# Shaping a Nanobody Against Bacterial Thioredoxin

A phenylalanine sits at the end of a short helix in the target, a bacterial thioredoxin, on a surface where hydrophobic residues mix with lysines and glutamates. The binder is a 113-residue nanobody.

Target sequence: MKMVKYVESIDEFKEYVGSGKVVMDFYAEWCGPCKMLTPVLEEVSKKLEGQVRIVKCDIDKFPEIASAFKVMSVPTLIYFQDGKAITAMSGYMPEPQLLNWISEAQKKAA

Starting nanobody: DVQLQASGGGSVQAGGSLRLSCVASQNIELMLNLGWYRQVPGSQRERVALIKVKNIEYAGSVEGRFTISRDNAKNSIYLQMNNLKPEDSAVYYCRAGRLDDYWGQGTQVTVSS

Predicted starting complex, target first:
């Protein structure tokens, strides 16, 4: 069972965000706060297994995706539900805050 | 901002065909919701066709007669309208979006009996 998934192509990105509930983490390899966020995302992914999928997208590998979604800084999280981008936030947050943000994003999508 | 330019409307007799085009000012490859809507005066704008990531949805009244498509290289979406009926007469609007939604200016379709 894989914990957090990584976008490997534009087609794969579209598959991930095209249905269901997804948090997309836009990150870069050089980004210190992104590295701090990764273990938080792994824990949240475990807690939300079967409910919300967490996926990571490298902005240097996919600058066209980052540009299309107006990602101006890293890390940036965008919540997608049923193929629609609902809300975004930037910066590191610890697990309790991330879980709350996801819960609020789901309410906004309802 | 994304600018959308709709065209291809006109007058046609019932049973005829028209092809609508909508050209975006930016790349549409990563837009998640591309669609056509229509509106008659005094009514709400109604969804006609929508390209979603995994499927294409049509309003029941146009299913089997209309086909939505896209051409990413031309930043365009199209609506092929066949076997047109007088009740299809409306202003047709294209829609595209990622985080925000953008609308075309509309193109008039008039179908006479």
């Amino acid at each position: 069972m894989k914990m957090v998934k990584y976008v490997e192509s534009i087609d794969e990105f579209k598959e991930y965000v095209g249905s269901g509930k997804v948090v997309m983490d836009f990150y870069a390899e050089w980004c210190g706060p992104c590295k701090m966020l990764t273990p938080v995302l792994e824990e949240v992914s475990k807690k939300l297994e079967g409910q919300v999928r967490i996926v990571k997208c490298d902005i240097d590998k996919f600058p066209e995706i980052a540009s299309a979604f107006k990602v101006m800084s890293v890390p940036t999280l965008i919540y997608f539900q049923d193929g629609k981008a609902i809300t975004a936030m930037s910066g590191y947050m610890p697990e309790p805050q991330l879980l709350n943000w996801i819960s609020e994003a789901q309410k906004k999508a309802a | 901002d994304v600018q959308l330019q709709a065209s291809g409307g006109g007058s046609v007799q019932a049973g005829g065909s028209l092809r609508l085009s909508c050209v975006a000012s930016q790349n549409i490859e990563l837009m998640l919701n591309l669609g056509w809507y229509r509106q008659v005066p005094g009514s709400q704008r109604e969804r006609v066709a929508l390209i979603k990531v995994k499927n294409i949805e049509y309003a029941g009244s146009v299913e089997g007669r209309f086909t939505i498509s896209r051409d990413n290289a031309k930043n365009s979406i199209y609506l092929q309208m066949n076997n047109l009926k007088p009740e299809d007469s409306a202003v047709y609007y294209c829609r595209a979006g990622r985080l925000d939604d953008y609308w075309g200016q509309g193109t008039q379709v008039t179908v006479s009996s």

Every structure here is computed, and each outcome reflects a predicted interface, with no laboratory measurement behind it. Residues are numbered sequentially along each chain, without an antibody scheme. All swaps are in the nanobody, and each trial is compared with the template, the best design so far. The first template is the starting nanobody, which has no reliable pose on the target.

## Trial 1: Asn33Gln/Tyr102Asp

Asn33 in CDR1 is lengthened, and Tyr102 in CDR3 becomes an acid. Neither has contacts that can be assigned. Predicted binding is essentially unchanged, and the template stays. The variant also lacks a settled pose, so it reveals little about either position.

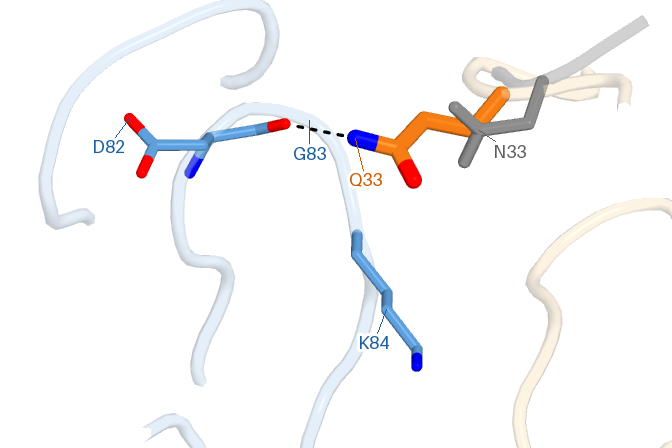
Asn33Gln near target Asp82, Gly83 and Lys84, with the old side chain gray, the new one orange and target residues blue. Throughout, dashed lines are the polar contacts of just the one model drawn; the discussion ignores those that don't recur across predictions.

## Trial 2: Leu32Ile/Leu99Phe

Leu32 in CDR1 becomes β-branched and Leu99 in CDR3 becomes aromatic, again with no known contacts to start from. The variant comes out behind in the prediction. Its placement remains uncertain, leaving no contacts to explain the loss.

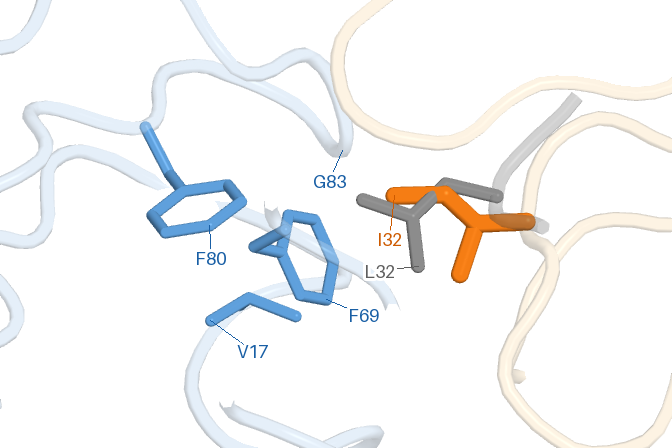
Leu32Ile with target Val17, Phe69, Phe80 and Gly83.

## Trial 3: Glu29Asn/Arg98Ala

Two charged residues without assigned partners, Glu29 in CDR1 and Arg98 in CDR3, become neutral. Predicted binding is stronger, and both swaps enter the template.

A pose now emerges. Asn29 hydrogen-bonds to target Lys14, including through its backbone, while Ala98 rests against target Phe69. A methyl group plausibly suits that ring better than a long, charged arginine, though the two swaps cannot be separated.

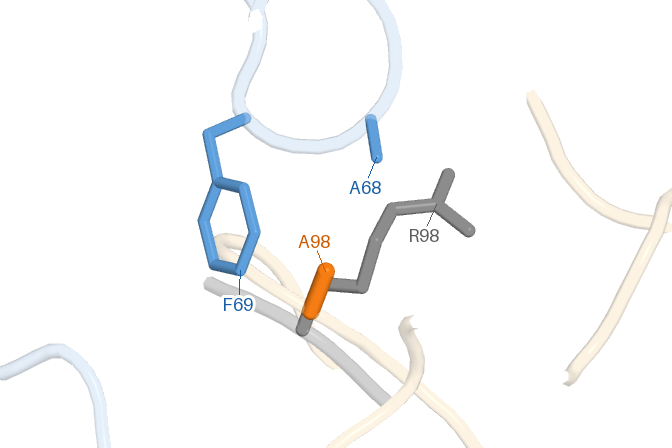
Arg98Ala with target Ala68 and Phe69.

## Trial 4: Leu30Ala/Leu99Ala

Two leucines are trimmed. Leu30 in CDR1 lies against target Phe13, Glu64, Ile65 and Ala68, and Leu99 against target Phe69. The variant comes out far ahead in the prediction and becomes the template.

Ala30 touches only Ile65. Ala99 contacts Phe69 and target Lys70, and forms a backbone-to-backbone hydrogen bond with Ala68. Binder Asn29, Leu32 and Val53 gain packing on target Ile10, Lys14 and Glu15, respectively, while a few contacts lapse, including that of Ala98 with Phe69. Smaller side chains probably let the loops sit closer, although neither swap is tested alone.

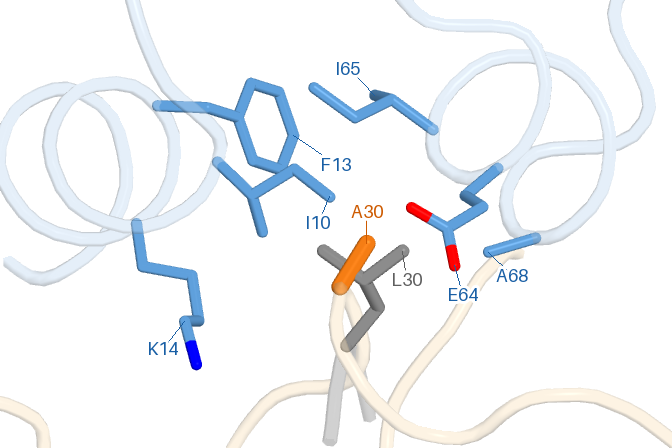
Leu30Ala with target Ile10, Phe13, Lys14, Glu64, Ile65 and Ala68.

## Trial 5: Asn27Tyr/Asn33His

Rings replace two CDR1 amides. Asn27 packs and hydrogen-bonds with target Glu64, and Asn33 grazes target Gly83. Predicted binding is much weaker.

Tyr27 keeps the packing without the hydrogen bond, and His33 finds no lasting partner. In CDR3, Asp101 loses its salt bridge to target Lys84 while Asp100 gains one to target Lys70, suggesting that the larger rings shift the binder.

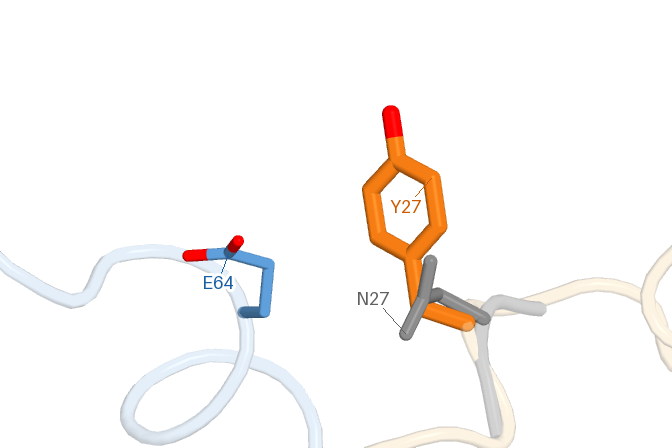
Asn27Tyr beside target Glu64.

## Trial 6: Ala30Pro/Asn33Glu

Ala30, against target Ile65, becomes proline, and Asn33, at the edge of target Gly83, becomes glutamate. This pair falls far behind in the prediction, and no dependable pose remains. Proline restricts the backbone, and glutamate brings a charge near target Asp82; either could be responsible.

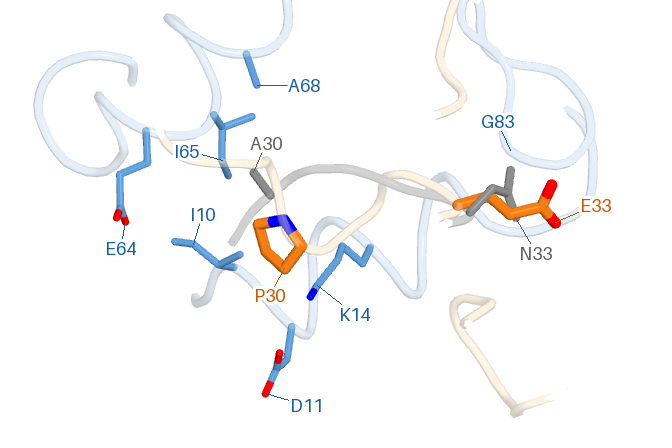
Ala30Pro/Asn33Glu laid onto the template's pose, with target residues including Ile65, Ala68 and Gly83.

## Trial 7: Asn29Leu/Leu32Ser

Asn29 touches target Ile10 and hydrogen-bonds through its backbone to target Lys14. Leu32 nestles among target Lys14, Val17, Phe69 and Gly83. With both replaced, predicted binding is much weaker and the pose becomes uncertain. Serine is small and polar, so leaving the hydrophobic patch uncovered is a likely cause, though Leu29 may contribute.

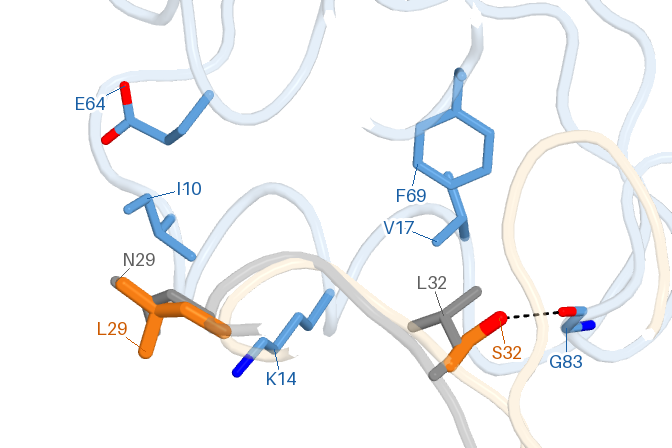
Asn29Leu/Leu32Ser with target residues including Ile10, Lys14, Val17 and Phe69.

## Trial 8: Val53Leu/Gly97Ser

Val53 in CDR2 leans on target Lys14 and Glu15, while Gly97 in CDR3 has no regular partner. Enlarging both puts the variant far behind in the prediction.

Leu53 keeps the same neighbors and Ser97 gains none, so their contacts do not explain the drop. Binder Asp101 again loses target Lys84 as Asp100 pairs with target Lys70, which may reflect a displaced CDR3.

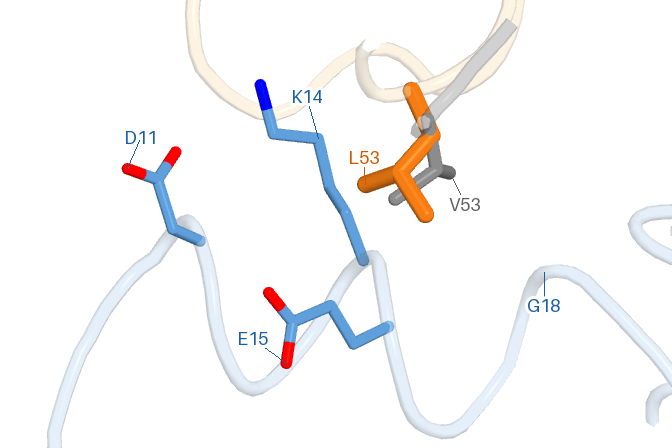
Val53Leu with target Asp11, Lys14, Glu15 and Gly18.

## Trial 9: Ala30Pro/Ile56Thr

Proline again replaces Ala30, which touches target Ile65, now alongside a swap at Ile56, a CDR2 residue with no consistent target contact. Predicted binding weakens sharply, and the binder cannot be placed reliably. Proline is shared with trial 6, but threonine could also disturb the binder's own packing.

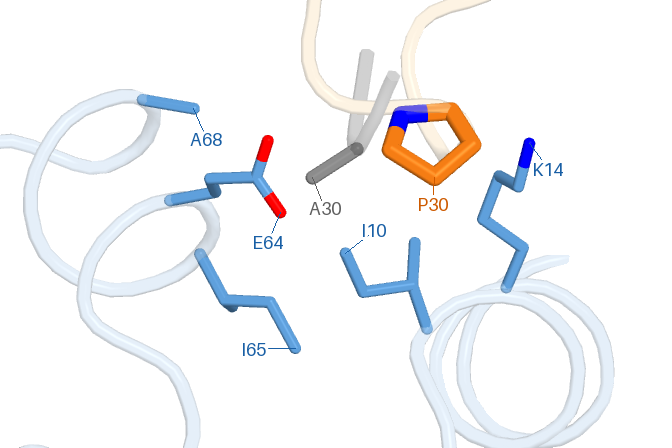
Ala30Pro laid onto the template's pose, with target Ile10, Lys14, Glu64, Ile65 and Ala68.

## Trial 10: Asn29Glu/Ala30Pro

Asn29, which contacts target Ile10 and Lys14, reverts to glutamate, and Ala30, against target Ile65, becomes proline. The pair comes out ahead in the prediction, and both swaps join the template.

Pro30 still touches Ile65. Glu29 retains the Ile10 packing and the backbone hydrogen bond to Lys14, despite lying near the like charge of target Asp11. These contacts offer no clear reason for the gain. Proline may steady the loop, but given trials 6 and 9, any benefit depends on the accompanying sequence.

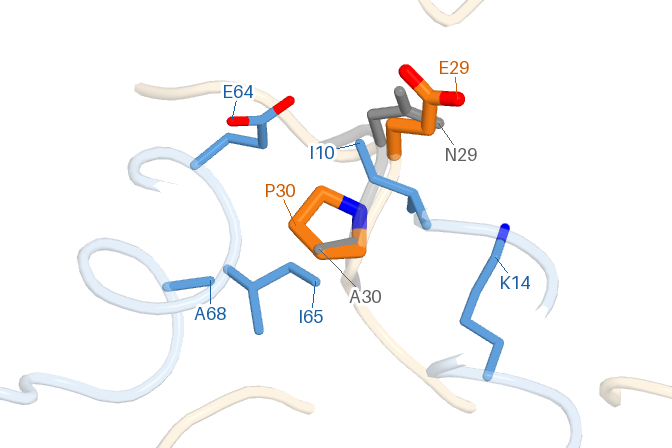
Asn29Glu/Ala30Pro with target Ile10, Lys14, Glu64, Ile65 and Ala68.

## Trial 11: Pro30Leu/Ala98Leu

Leucines replace Pro30, against target Ile65, and Ala98, which in this template rests on target Ala68. Predicted binding is far weaker, with no trustworthy pose. Both positions face the same target helix, where the extra bulk may prevent a close approach.

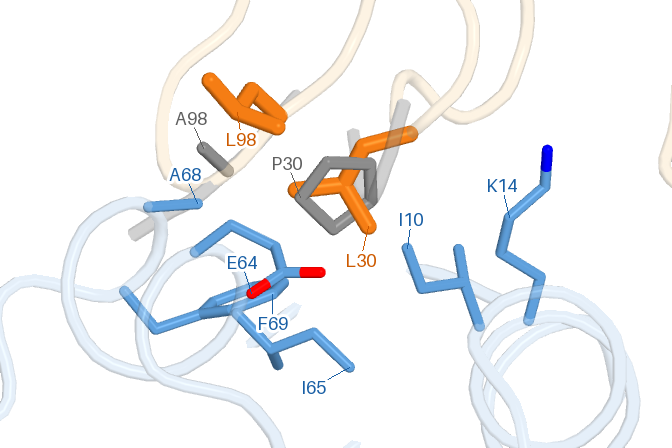
Pro30Leu/Ala98Leu with target residues including Ile65, Ala68 and Phe69.

## Trial 12: Asn33Lys/Ala98Leu

Asn33 now hydrogen-bonds to the backbone of target Gly83, and Ala98 touches target Ala68. Replacing both leaves the variant far behind in the prediction and without a settled pose. Lysine removes the amide and adds positive charge near target Lys84, while leucine may crowd the helix.

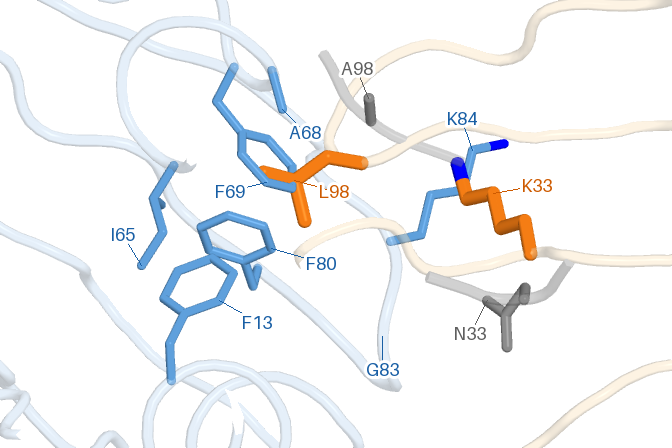
Asn33Lys/Ala98Leu laid onto the template's pose, with target residues including Ala68, Phe69, Gly83 and Lys84.

## Trial 13: Leu32Tyr/Lys54His

Leu32 sits among target Lys14, Val17, Phe69, Phe80 and Gly83, and Lys54 in CDR2 only brushes target Glu15. With rings at both positions, predicted binding is much weaker.

Tyr32 gains a hydrogen bond to the Gly83 backbone but loses Lys14 and Phe80. His54 packs and hydrogen-bonds with Glu15. The new bonds apparently cannot offset a poorer hydrophobic fit or the loss of lysine's charge.

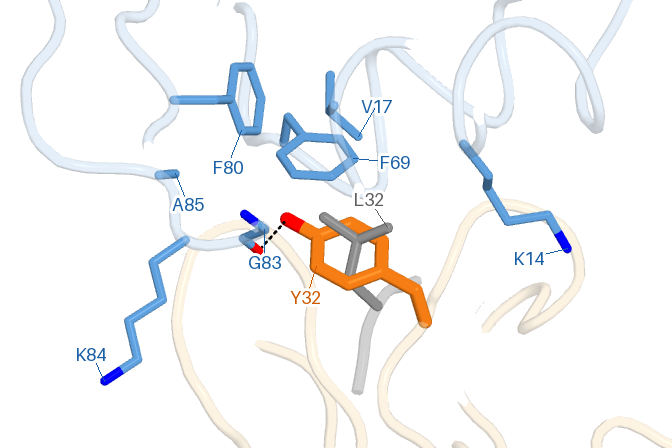
Leu32Tyr with target residues including Lys14, Val17, Phe69, Phe80 and Gly83.

## Trial 14: Pro30Leu/Asn33Glu

The swaps remove Pro30, against target Ile65, and Asn33, bonded to target Gly83. The prediction places the variant far behind.

Leu30 reaches target Ile10, Glu64, Ile65 and Ala68, but Glu33 merely skims target Lys84. Binder Leu32 and Val53 lose their packing on target Lys14 and Glu15, respectively. More contact at one position seems to come at the expense of the wider fit.

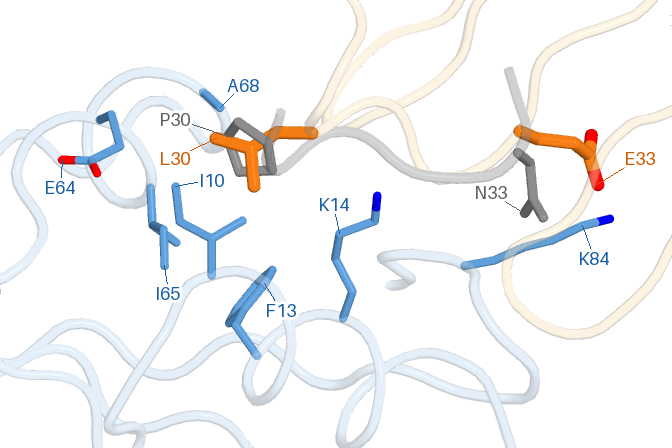
Pro30Leu/Asn33Glu with target residues including Ile10, Glu64, Ile65, Ala68 and Lys84.

## Trial 15: Asn27Trp/Asn33Thr

Asn27, now only lightly touching target Glu64, becomes tryptophan, and Asn33, bonded to target Gly83, becomes threonine. Predicted binding is weaker.

Trp27 lies across Glu64 and target Ser67, while Thr33 has no stable partner. Binder Leu32 slips away from target Lys14 and Gly83 as Pro30 gains Glu64 and target Ala68. The loop may be tilting toward the Glu64 helix.

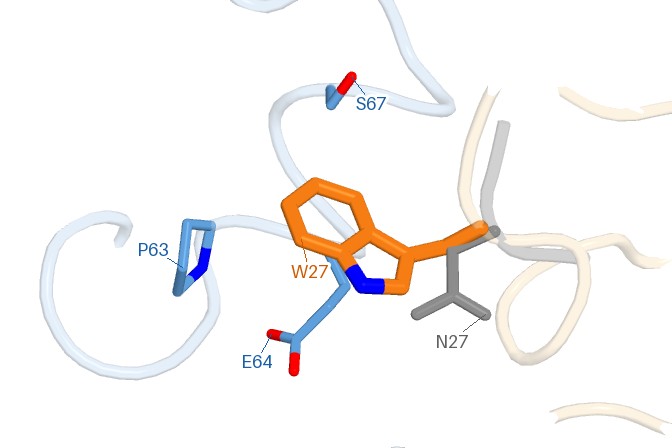
Asn27Trp with target Pro63, Glu64 and Ser67.

## Trial 16: Pro30Leu/Ala98Val

Pro30 and Ala98, which touch target Ile65 and Ala68 respectively, both grow. The result trails far behind in the prediction.

Leu30 holds Ile65, and Val98 adds target Phe69 to Ala68. However, binder Leu32 loses Phe69, and the backbone hydrogen bond of Ala99 disappears. The larger side chains may act as spacers between the two proteins.

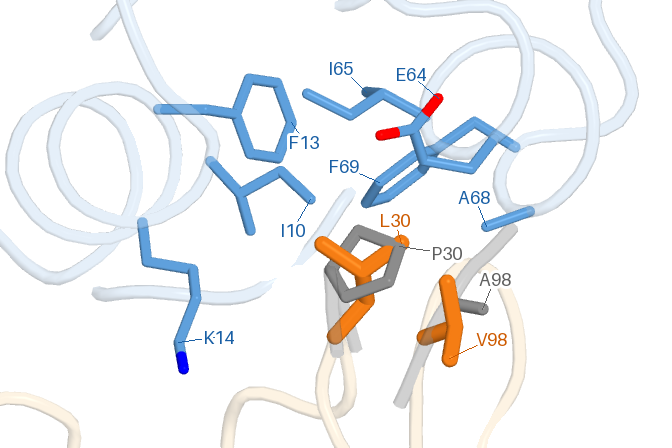
Pro30Leu/Ala98Val with target residues including Ile65, Ala68 and Phe69.

## Trial 17: Pro30Leu/Gly97Ser

Pro30, on target Ile65, is replaced together with Gly97, which has no regular target contact. Predicted binding drops steeply.

Leu30 spreads over target Ile10, Glu64, Ile65 and Ala68, and Ser97 adds no lasting contact. Binder Leu32 and Val53 lose the same packing as in trial 14, and Ala99 loses its backbone hydrogen bond. The repeated pattern implicates leucine, though serine may also constrain CDR3.

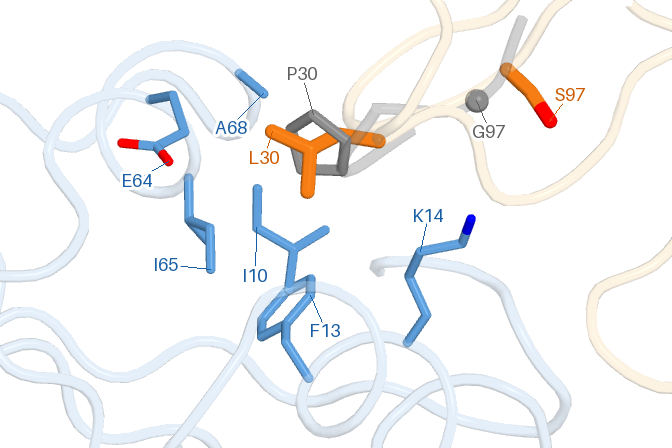
Pro30Leu/Gly97Ser with target Ile10, Phe13, Lys14, Glu64, Ile65 and Ala68.

## Trial 18: Pro30Leu/Lys52Gly

Here Pro30, on target Ile65, changes along with Lys52, a CDR2 residue without a steady partner. The variant comes out far behind in the prediction.

Gly52 stays off the target, while Leu30 contacts target Phe13, Lys14, Glu64, Ile65 and Ala68. Binder Glu29 trades its backbone hydrogen bond to Lys14 for a salt bridge, and Leu32 loses Lys14. Leucine probably displaces its neighbors, although glycine could loosen CDR2.

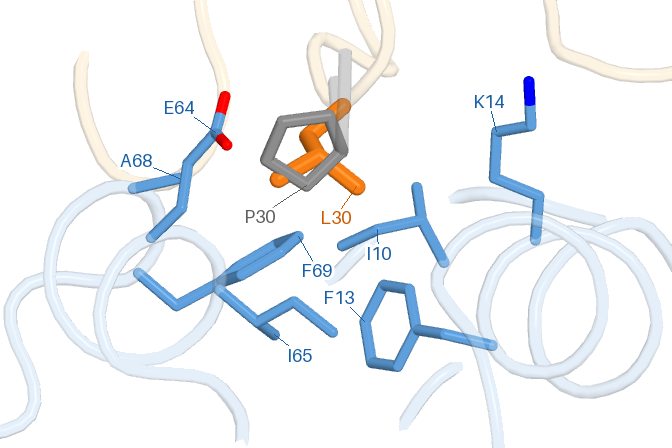
Pro30Leu with target residues including Phe13, Lys14, Glu64, Ile65 and Ala68.

## Trial 19: Leu32Asn/Tyr102Leu

Leu32 covers the patch around target Val17, Phe69 and Phe80, whereas Tyr102 just reaches target Lys70. Swapping both makes predicted binding much weaker, and the pose is no longer reliable. Asparagine is close to leucine in size, but its amide would be costly to bury there. An effect of Leu102 cannot be excluded.

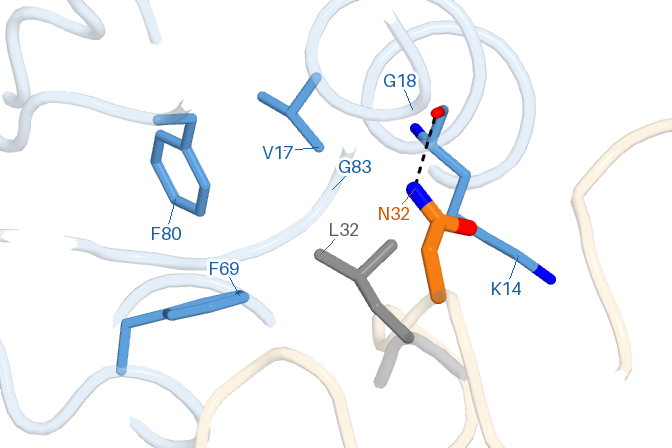
Leu32Asn with target Lys14, Val17, Gly18, Phe69, Phe80 and Gly83.

## The resulting design

The best design is the template from trial 10, which has a confident modelled interface and comes out far ahead of the start in the prediction. Because position 29 returns to glutamate, its net changes are Leu30Pro/Arg98Ala/Leu99Ala.

Final nanobody: DVQLQASGGGSVQAGGSLRLSCVASQNIEPMLNLGWYRQVPGSQRERVALIKVKNIEYAGSVEGRFTISRDNAKNSIYLQMNNLKPEDSAVYYCRAGAADDYWGQGTQVTVSS

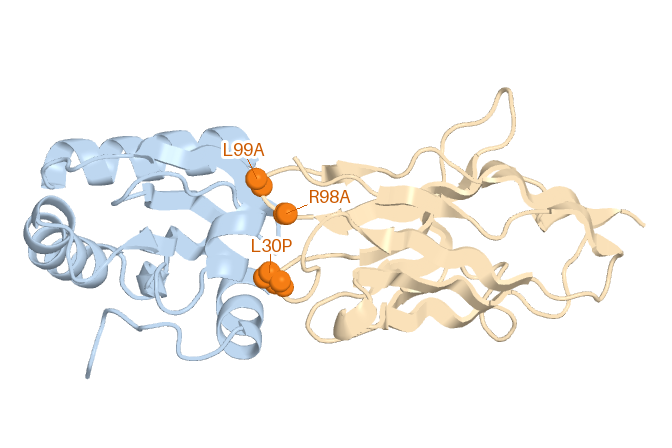
The whole final complex, with the target pale blue, the binder pale orange and side chains that differ from the start as orange spheres.

## What this target wants from a binder

The predictions favor leucine at binder position 32, covering target Val17, Phe69 and Phe80. Around it they favor compact side chains: proline at 30 against target Ile65, in combination with Glu29, and alanines at 98 and 99, where the binder backbone can bond to target Ala68.

Asparagine at 33 supplies a hydrogen bond to the backbone of target Gly83, and binder Glu29 and Val53 hold the helix bearing target Lys14. At the rim, binder Asp1 and Asp101 pair with target Lys70 and Lys84, and binder Gln26 bonds to target Ser67, though these three positions are never varied.

The predictions argue against leucine at 30, added bulk at 98, aromatic rings at 27, polar or aromatic replacements at 32, and giving up asparagine at 33. Since every trial changes two residues, these preferences are inferences from recurring patterns. Overall, they favor loops that sit close to the target over larger side chains that touch more of it.